The starting design is a 78-residue minibinder that lays two helices against a mostly helical stretch of the 26S proteasome non-ATPase regulatory subunit 1-like protein from Diaphorina citri.

Target: MIELKEFSLKKLNDIVDDFWPEVSEAIQKIEILHEDKGFPQYKLAALVASKVYFHLGSFSDSLQYALGAGDLFDVRNDTVYVKTIICKYSNIQIFRYSNVQIFRYSNSTKNFLS

Starting binder: QKLSSKNFSLEDLKAAVSEFEESEELLKKLEEKFEKASKDGKKSKKHKKKYSKIKKIQKKLYKRDIKYMIIILDFEDQ

Structure prediction before any mutation:
Amino acid sequence: MIELKEFSLKKLNDIVDDFWPEVSEAIQKIEILHEDKGFPQYKLAALVASKVYFHLGSFSDSLQYALGAGDLFDVRNDTVYVKTIICKYSNIQIFRYSNVQIFRYSNSTKNFLS
Amino acid sequence: QKLSSKNFSLEDLKAAVSEFEESEELLKKLEEKFEKASKDGKKSKKHKKKYSKIKKIQKKLYKRDIKYMIIILDFEDQ
Repeated sequence: MIELKEFSLKKLNDIVDDFWPEVSEAIQKIEILHEDKGFPQYKLAALVASKVYFHLGSFSDSLQYALGAGDLFDVRNDTVYVKTIICKYSNIQIFRYSNVQIFRYSNSTKNFLS
Repeated sequence: QKLSSKNFSLEDLKAAVSEFEESEELLKKLEEKFEKASKDGKKSKKHKKKYSKIKKIQKKLYKRDIKYMIIILDFEDQ
């Protein structure tokens, strides 16, 4: 049974770009498979979920699952999907960095002995 | 009921997967044969129509196969 589930996830990953509306009907089942760390392809389940959420326009969820896919998310792949995830991640890091710099600057100017 | 609460055996699901692989392989070979003929410059309307028909059949089969793959993913008996 595990082998059939692995086959199914591999096939869904191959076709999700063309059939994401149909695949999205199983999104909760795919998420449950990702949560099951005893399932050998739980990272592949995350990759499929990430691609489904990308096509739905839910880029925060797409990024979350791309991170859950680990090495299966190939940053070198020159697709709109990969570019979108990298852009989303970079924007979050730039936002965090900017807030830290503003906080550091504010604390430094309030320090009486700068 | 007409919903996906059907009683599928492991044997039924294995047979479905075997059929997916056979059908996909056959249609891929036909697609490649007519794609090559379609790109050879002096393409007949008949070759382009055949290629389009093969693509339509592939799309229908993938939609059917996805329904079975969802059932497989939801199958709780290991």

Binder helix 1 runs along target M1, L4, F7 and K11. Helix 2 covers a largely hydrophobic strip that includes target L9, L12, I15, F19, A26 and L33. All structures and binding outcomes here come from computation, not experiment.

## Round 1

The changes are E24Q, I72V and L73R. In the starting binder, E24 forms a salt bridge with target K11, I72 touches target L4 and K5, and L73 sits among target K5, S8, L9 and L33.

Predicted binding is far weaker, and the variant has no reliable placement. Arginine probably suits the leucine-lined site poorly, though the other changes may contribute. The start remains the current lead.

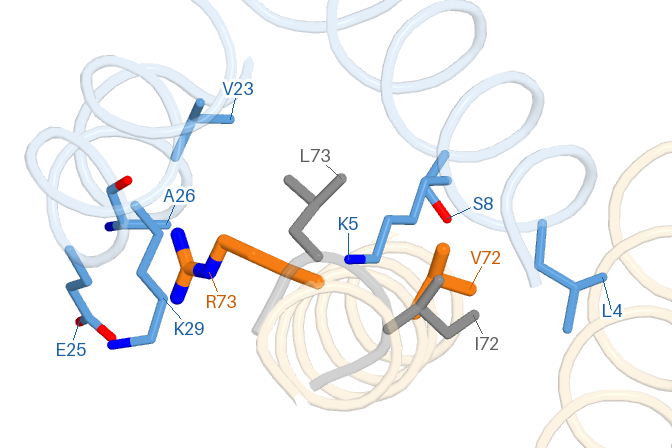
L73R and I72V laid onto the earlier pose near target L4, K5 and S8, with old side chains gray, new ones orange and target residues blue. Dashes in these pictures mark polar contacts in a single prediction; the discussion ignores those that don't recur across predictions.

## Round 2

Next come L13I and M69L. L13 only grazes target M1 and L4, while M69 lies against target S8, K11 and L12.

Computed binding drops sharply, so neither is kept. Both new residues retain their neighbors, and L69 adds a backbone hydrogen bond to target S8. Binder K14 loses target L4 and binder I66 loses target L12, but other contacts form, leaving the size of the drop unexplained.

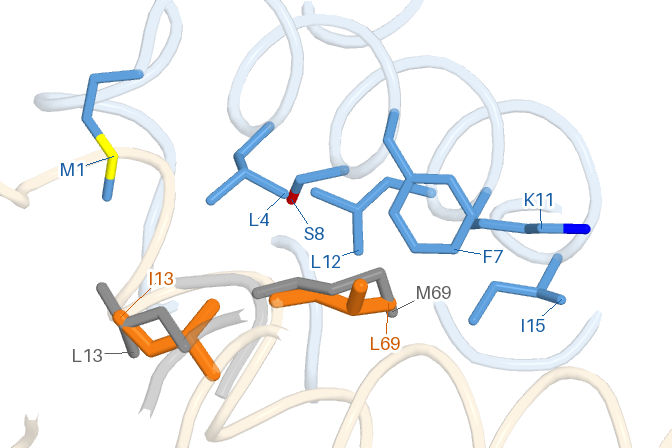
M69L and L13I with target M1, L4, S8, K11 and L12.

## Round 3

E24W, I66H and L73M alter the salt bridge to target K11, the isoleucine touching target L12, I15, F19 and E22, and the leucine beside target L9 and L33.

The set is predicted to destabilize the complex severely and is dropped. No dependable pose emerges. A polar histidine in the hydrophobic strip is one plausible cause.

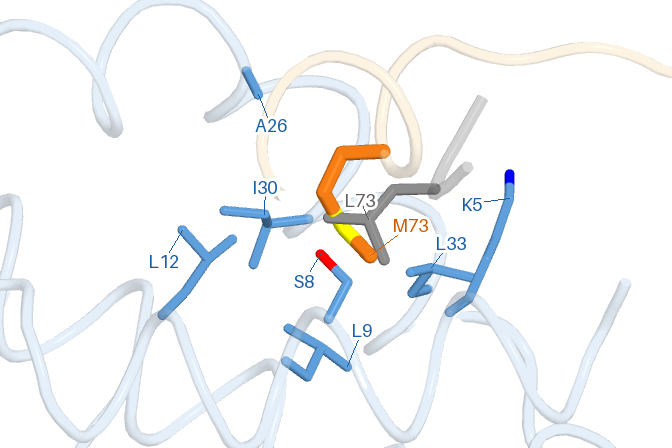
L73M with target K5, S8, L9, L12 and L33.

## Round 4

This round tries E24V, K63N, D74S and F75Y. E24 and K63 pair with target K11 and E22, respectively, and K63 also touches target F19. D74 meets target K29, while F75 touches target M1 and makes a backbone hydrogen bond to target K5.

These are expected to hurt badly, and the current lead stays. S74 and Y75 keep their contacts, but V24 disengages and N63 holds only target F19. Losing both salt bridges may be the cost.

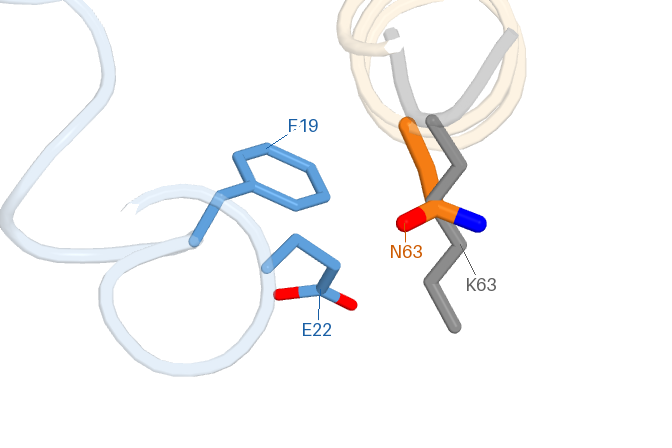
K63N with target F19 and E22.

## Round 5

The changes are F20W, E24L, D74K and D77Y. F20 and D77 brush target F7 and M1, respectively, E24 pairs with target K11, and D74 touches target K29.

Predicted binding is about the same, and nothing carries forward. W20 spreads over target F7, S8 and K11, L24 reaches target F7, and K74 and Y77 keep their neighbors. New packing may offset the lost salt bridge and the contacts shed by binder L10, K14 and V17.

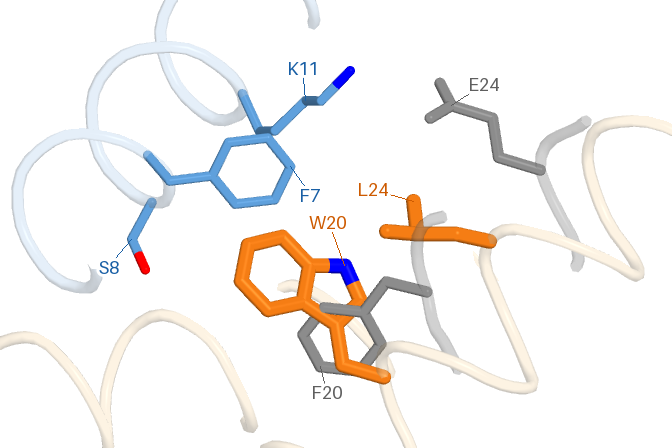
F20W and E24L with target F7, S8 and K11.

## Round 6

L10E and K14R replace residues resting on target M1 and L4, respectively.

The pair is predicted to improve binding and enters the current lead. E10 still touches target M1 and now hydrogen-bonds to its backbone. R14 keeps target L4 and adds a salt bridge to target E3. These polar links plausibly outweigh placing E10 near the like-charged E3, although neither change is tested alone.

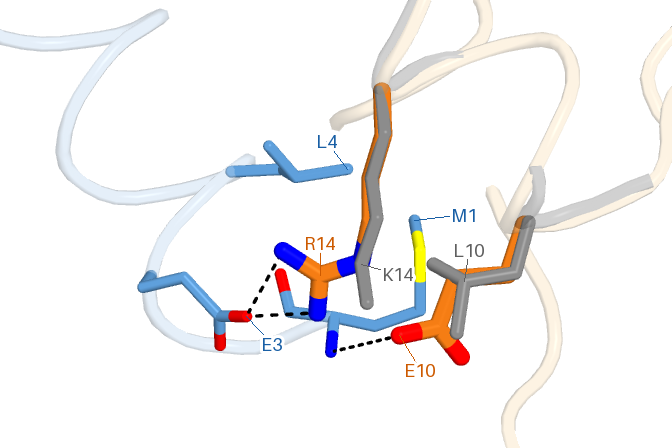
L10E and K14R with target M1, E3 and L4.

## Round 7

Here the changes are E10D, K59A, I72V and F75Y. E10 holds target M1, K59 touches target F19, I72 meets target L4 and K5, and F75 contacts target M1 and K5.

Computed binding goes down steeply, and the set is discarded. A59, V72 and Y75 keep their partners, but D10 lets go and binder R14 loses its bridge to target E3. Aspartate, one carbon shorter than glutamate, may not reach M1.

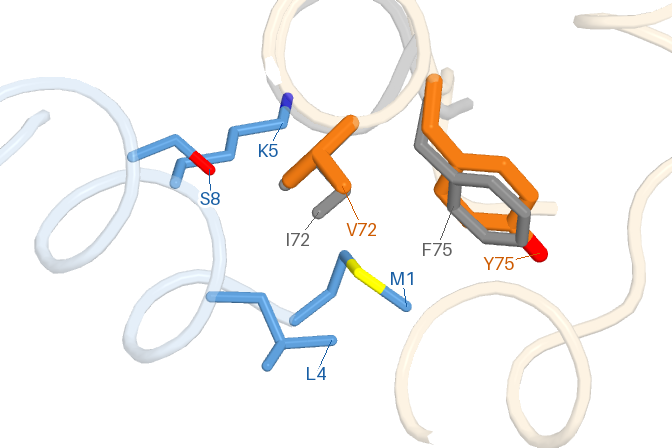
I72V and F75Y with target M1, L4, K5 and S8.

## Round 8

S5P and S52Q alter residues away from the interface, while M69F replaces the methionine against target S8, K11 and L12.

Predicted binding is essentially unchanged, so the current lead stands. F69 adds target F7, binder F20 gains target F7 and K11, and binder K59 reaches target D18. Binder K63 and I66 lose their packing against target E22, which may cancel the gains.

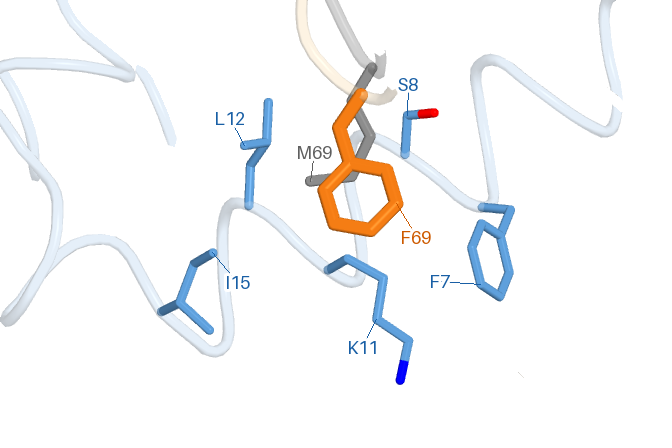
M69F with target F7, S8, K11 and L12.

## Round 9

This round combines Y62F, I66V and F75K. Y62 and I66 both touch target I15 and F19, with I66 also reaching target L12 and E22. F75 contacts target M1 and K5.

The combination is predicted to impair binding greatly and is not kept. K75 preserves the old contacts, but both F62 and V66 lose target I15. Trimming these side chains probably leaves the hydrophobic strip less well covered.

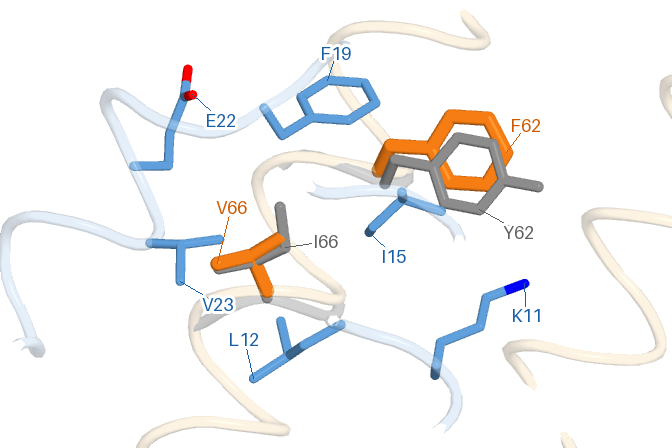
I66V and Y62F with target L12, I15, F19 and E22.

## Round 10

The changes are L13F, K59M, I70Y and D77L. L13 skims target M1 and L4, K59 touches target F19, I70 rests on target A26, and D77 meets target M1.

Predicted binding is much weaker, with no trustworthy pose, so the current lead holds. Tyrosine may be too bulky opposite A26, where the helices approach closely, but it cannot be singled out.

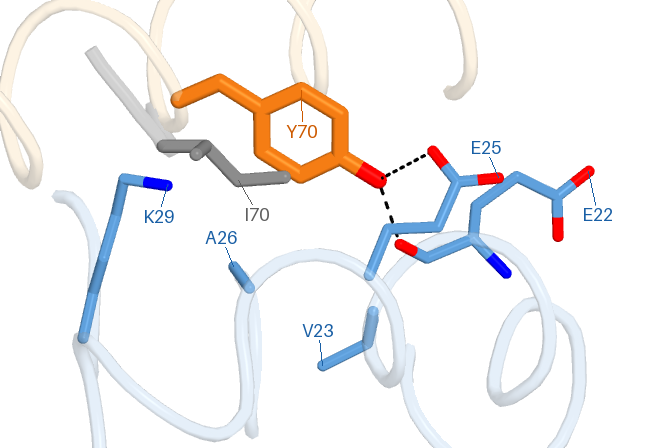
I70Y with target E22, V23, A26 and K29.

## Round 11

E10V, E24I and I70V replace the residues that hydrogen-bond to target M1, pair with target K11 and cover target A26, respectively.

This is expected to hurt considerably, and none is retained. Each new side chain touches the same partner, but the hydrogen bond and salt bridge disappear, and binder K59 leaves target F19. Plain packing seems not to replace the polar links here.

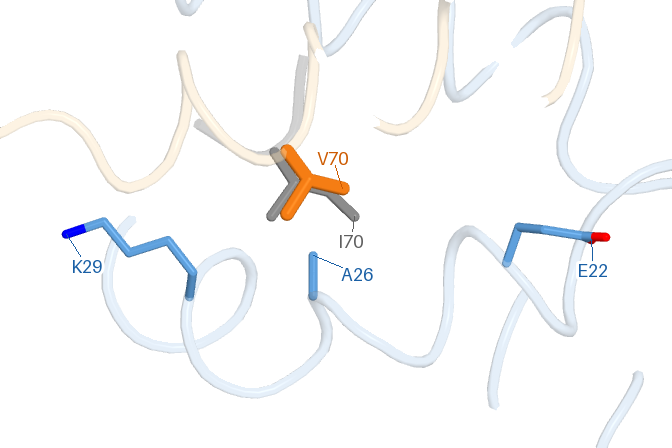
I70V with target E22, A26 and K29.

## Round 12

Next are L13I, V17A, M69K and L73N. L13 grazes target M1 and L4, V17 covers target L4 and F7, M69 meets target S8, K11 and L12, and L73 nestles by target L9 and L33.

Computed binding falls a long way, and the variant, which finds no settled pose, is dropped. It likely gives up too much hydrophobic surface while bringing a lysine close to target K11.

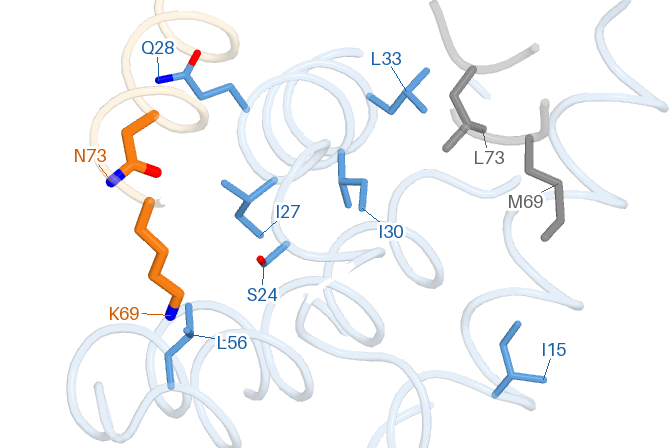
L73N and M69K laid onto the earlier pose, with target I15, I27, I30 and L33.

## Round 13

I72M and L73R change adjacent residues, the first touching target L4 and K5, the second lying by target L9 and L33.

The pair is predicted to destabilize the complex heavily and is left behind. Its placement is again uncertain. L73R is shared with round 1, which strengthens the suspicion that this site disfavors a charged group.

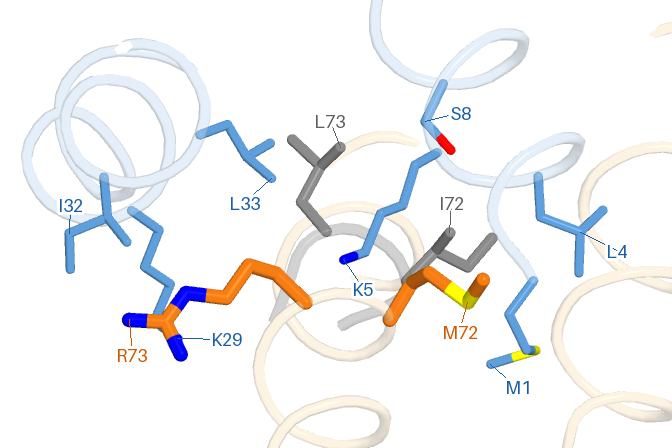
L73R and I72M with target L4, K5, S8 and L33.

## Round 14

The changes are E21K, M69F and D77P. E21 touches target F7, M69 lies against target S8, K11 and L12, and D77 meets target M1.

Predicted binding is stronger, and all three join the current lead. Each keeps its partners. As in round 8, binder F20 gains target F7 and K11, binder K59 gains target D18, and packing against target E22 is lost. F69 probably drives that shift, but since round 8 was neutral, the benefit may depend on the accompanying changes.

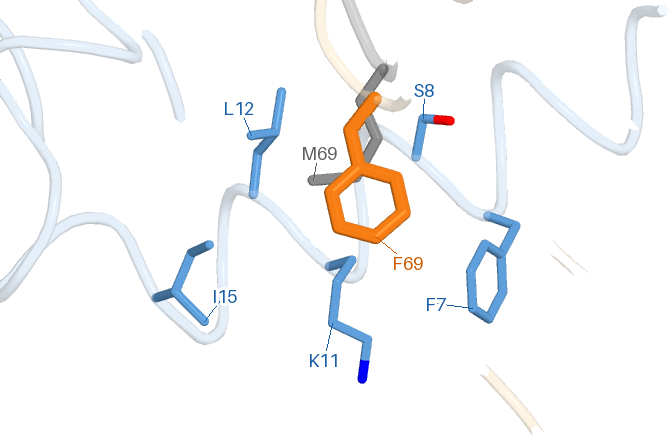
M69F with target F7, S8, K11 and L12.

## Round 15

This round pairs L13M with L73E. L13 lightly contacts target M1 and L4, and L73 now sits among target K5, L9, L12, I30 and L33.

Computed binding goes down drastically, no credible pose appears, and neither is kept. Burying a carboxylate among these hydrophobic residues would be costly, so negative charge looks no more suitable than positive.

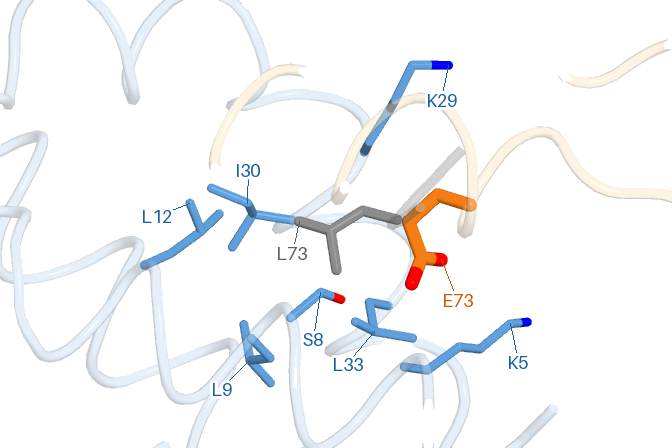
L73E with target K5, L9, L12, I30 and L33.

## Round 16

The changes are S9T, K28L, F34Y and H47Y. None of the old residues holds the target, although binder K28 lies near the like-charged target K11.

The set is expected to help and becomes part of the current lead. None of the new residues makes a lasting target contact. Removing the lysine repulsion is a plausible reason, but effects on the binder's own fold could also matter.

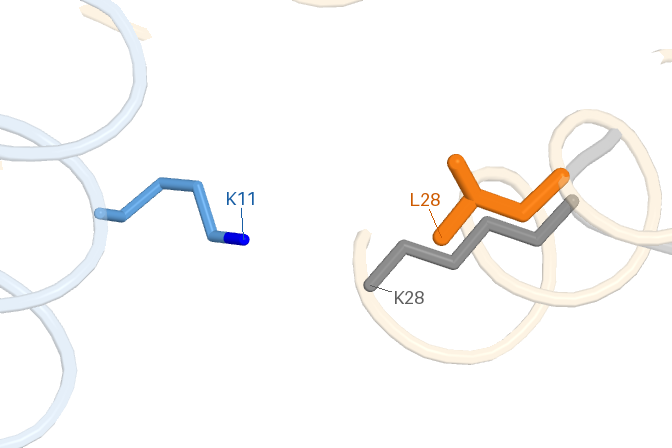
K28L with target K11.

## Round 17

A15Q, K39L and L61F alter residues off the interface, while D74E lengthens an aspartate that now forms a salt bridge with target K29.

Predicted binding is weaker, so these are not adopted. E74 touches target K29 without the bridge, and binder I70 and L73 lose their links to that lysine. The longer side chain may fit less well, though the distant changes could contribute.

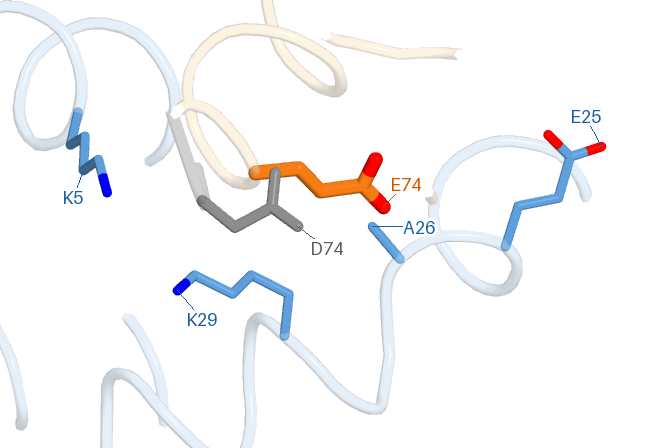
D74E with target K5, E25, A26 and K29.

## What the target wants

The best design overall comes from round 16, with a confidently modelled interface and far stronger predicted binding than the start. It carries S9T, L10E, K14R, E21K, K28L, F34Y, H47Y, M69F and D77P.

Final binder: QKLSSKNFTEEDLRAAVSEFKESEELLLKLEEKYEKASKDGKKSKKYKKKYSKIKKIQKKLYKRDIKYFIIILDFEPQ

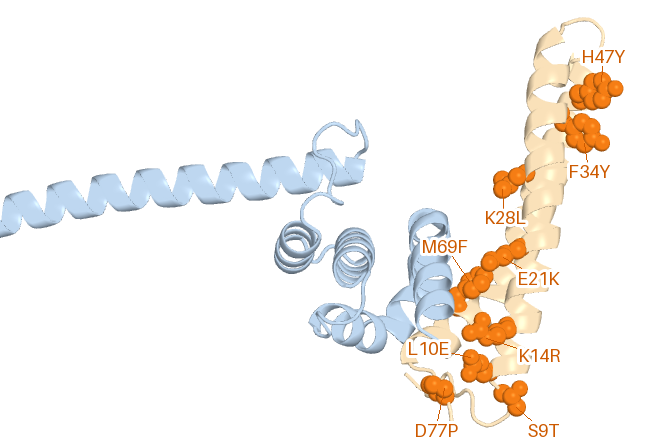
The final complex, with the target pale blue, the binder pale orange and side chains that differ from the start as orange spheres.

The predictions favor a hydrophobic center on binder helix 2. Y62 and I66 cover target I15 and F19, F69 lies over target S8, K11 and L12, I70 meets target A26, and I72 meets target L4 and K5. L73 fills the site formed by target L9, L12, I30 and L33, and every variant replacing it loses a reliable pose. On helix 1, binder V17 and F20 cover target F7.

Around that center, the predictions favor charged side chains of suitable length: binder E10 and R14 at the target's N-terminus, E24 opposite target K11, K59 opposite target D18, and D74 opposite target K29. Round 6's hydrogen bond and salt bridge are absent from the final model, and round 5 suggests the E24 bridge can be traded for packing.

The predictions argue against polar or charged residues at binder positions 66 and 73, trimming the side chains over target I15, and placing positive charge near target K11. Because changes always come in groups, these preferences remain inferences.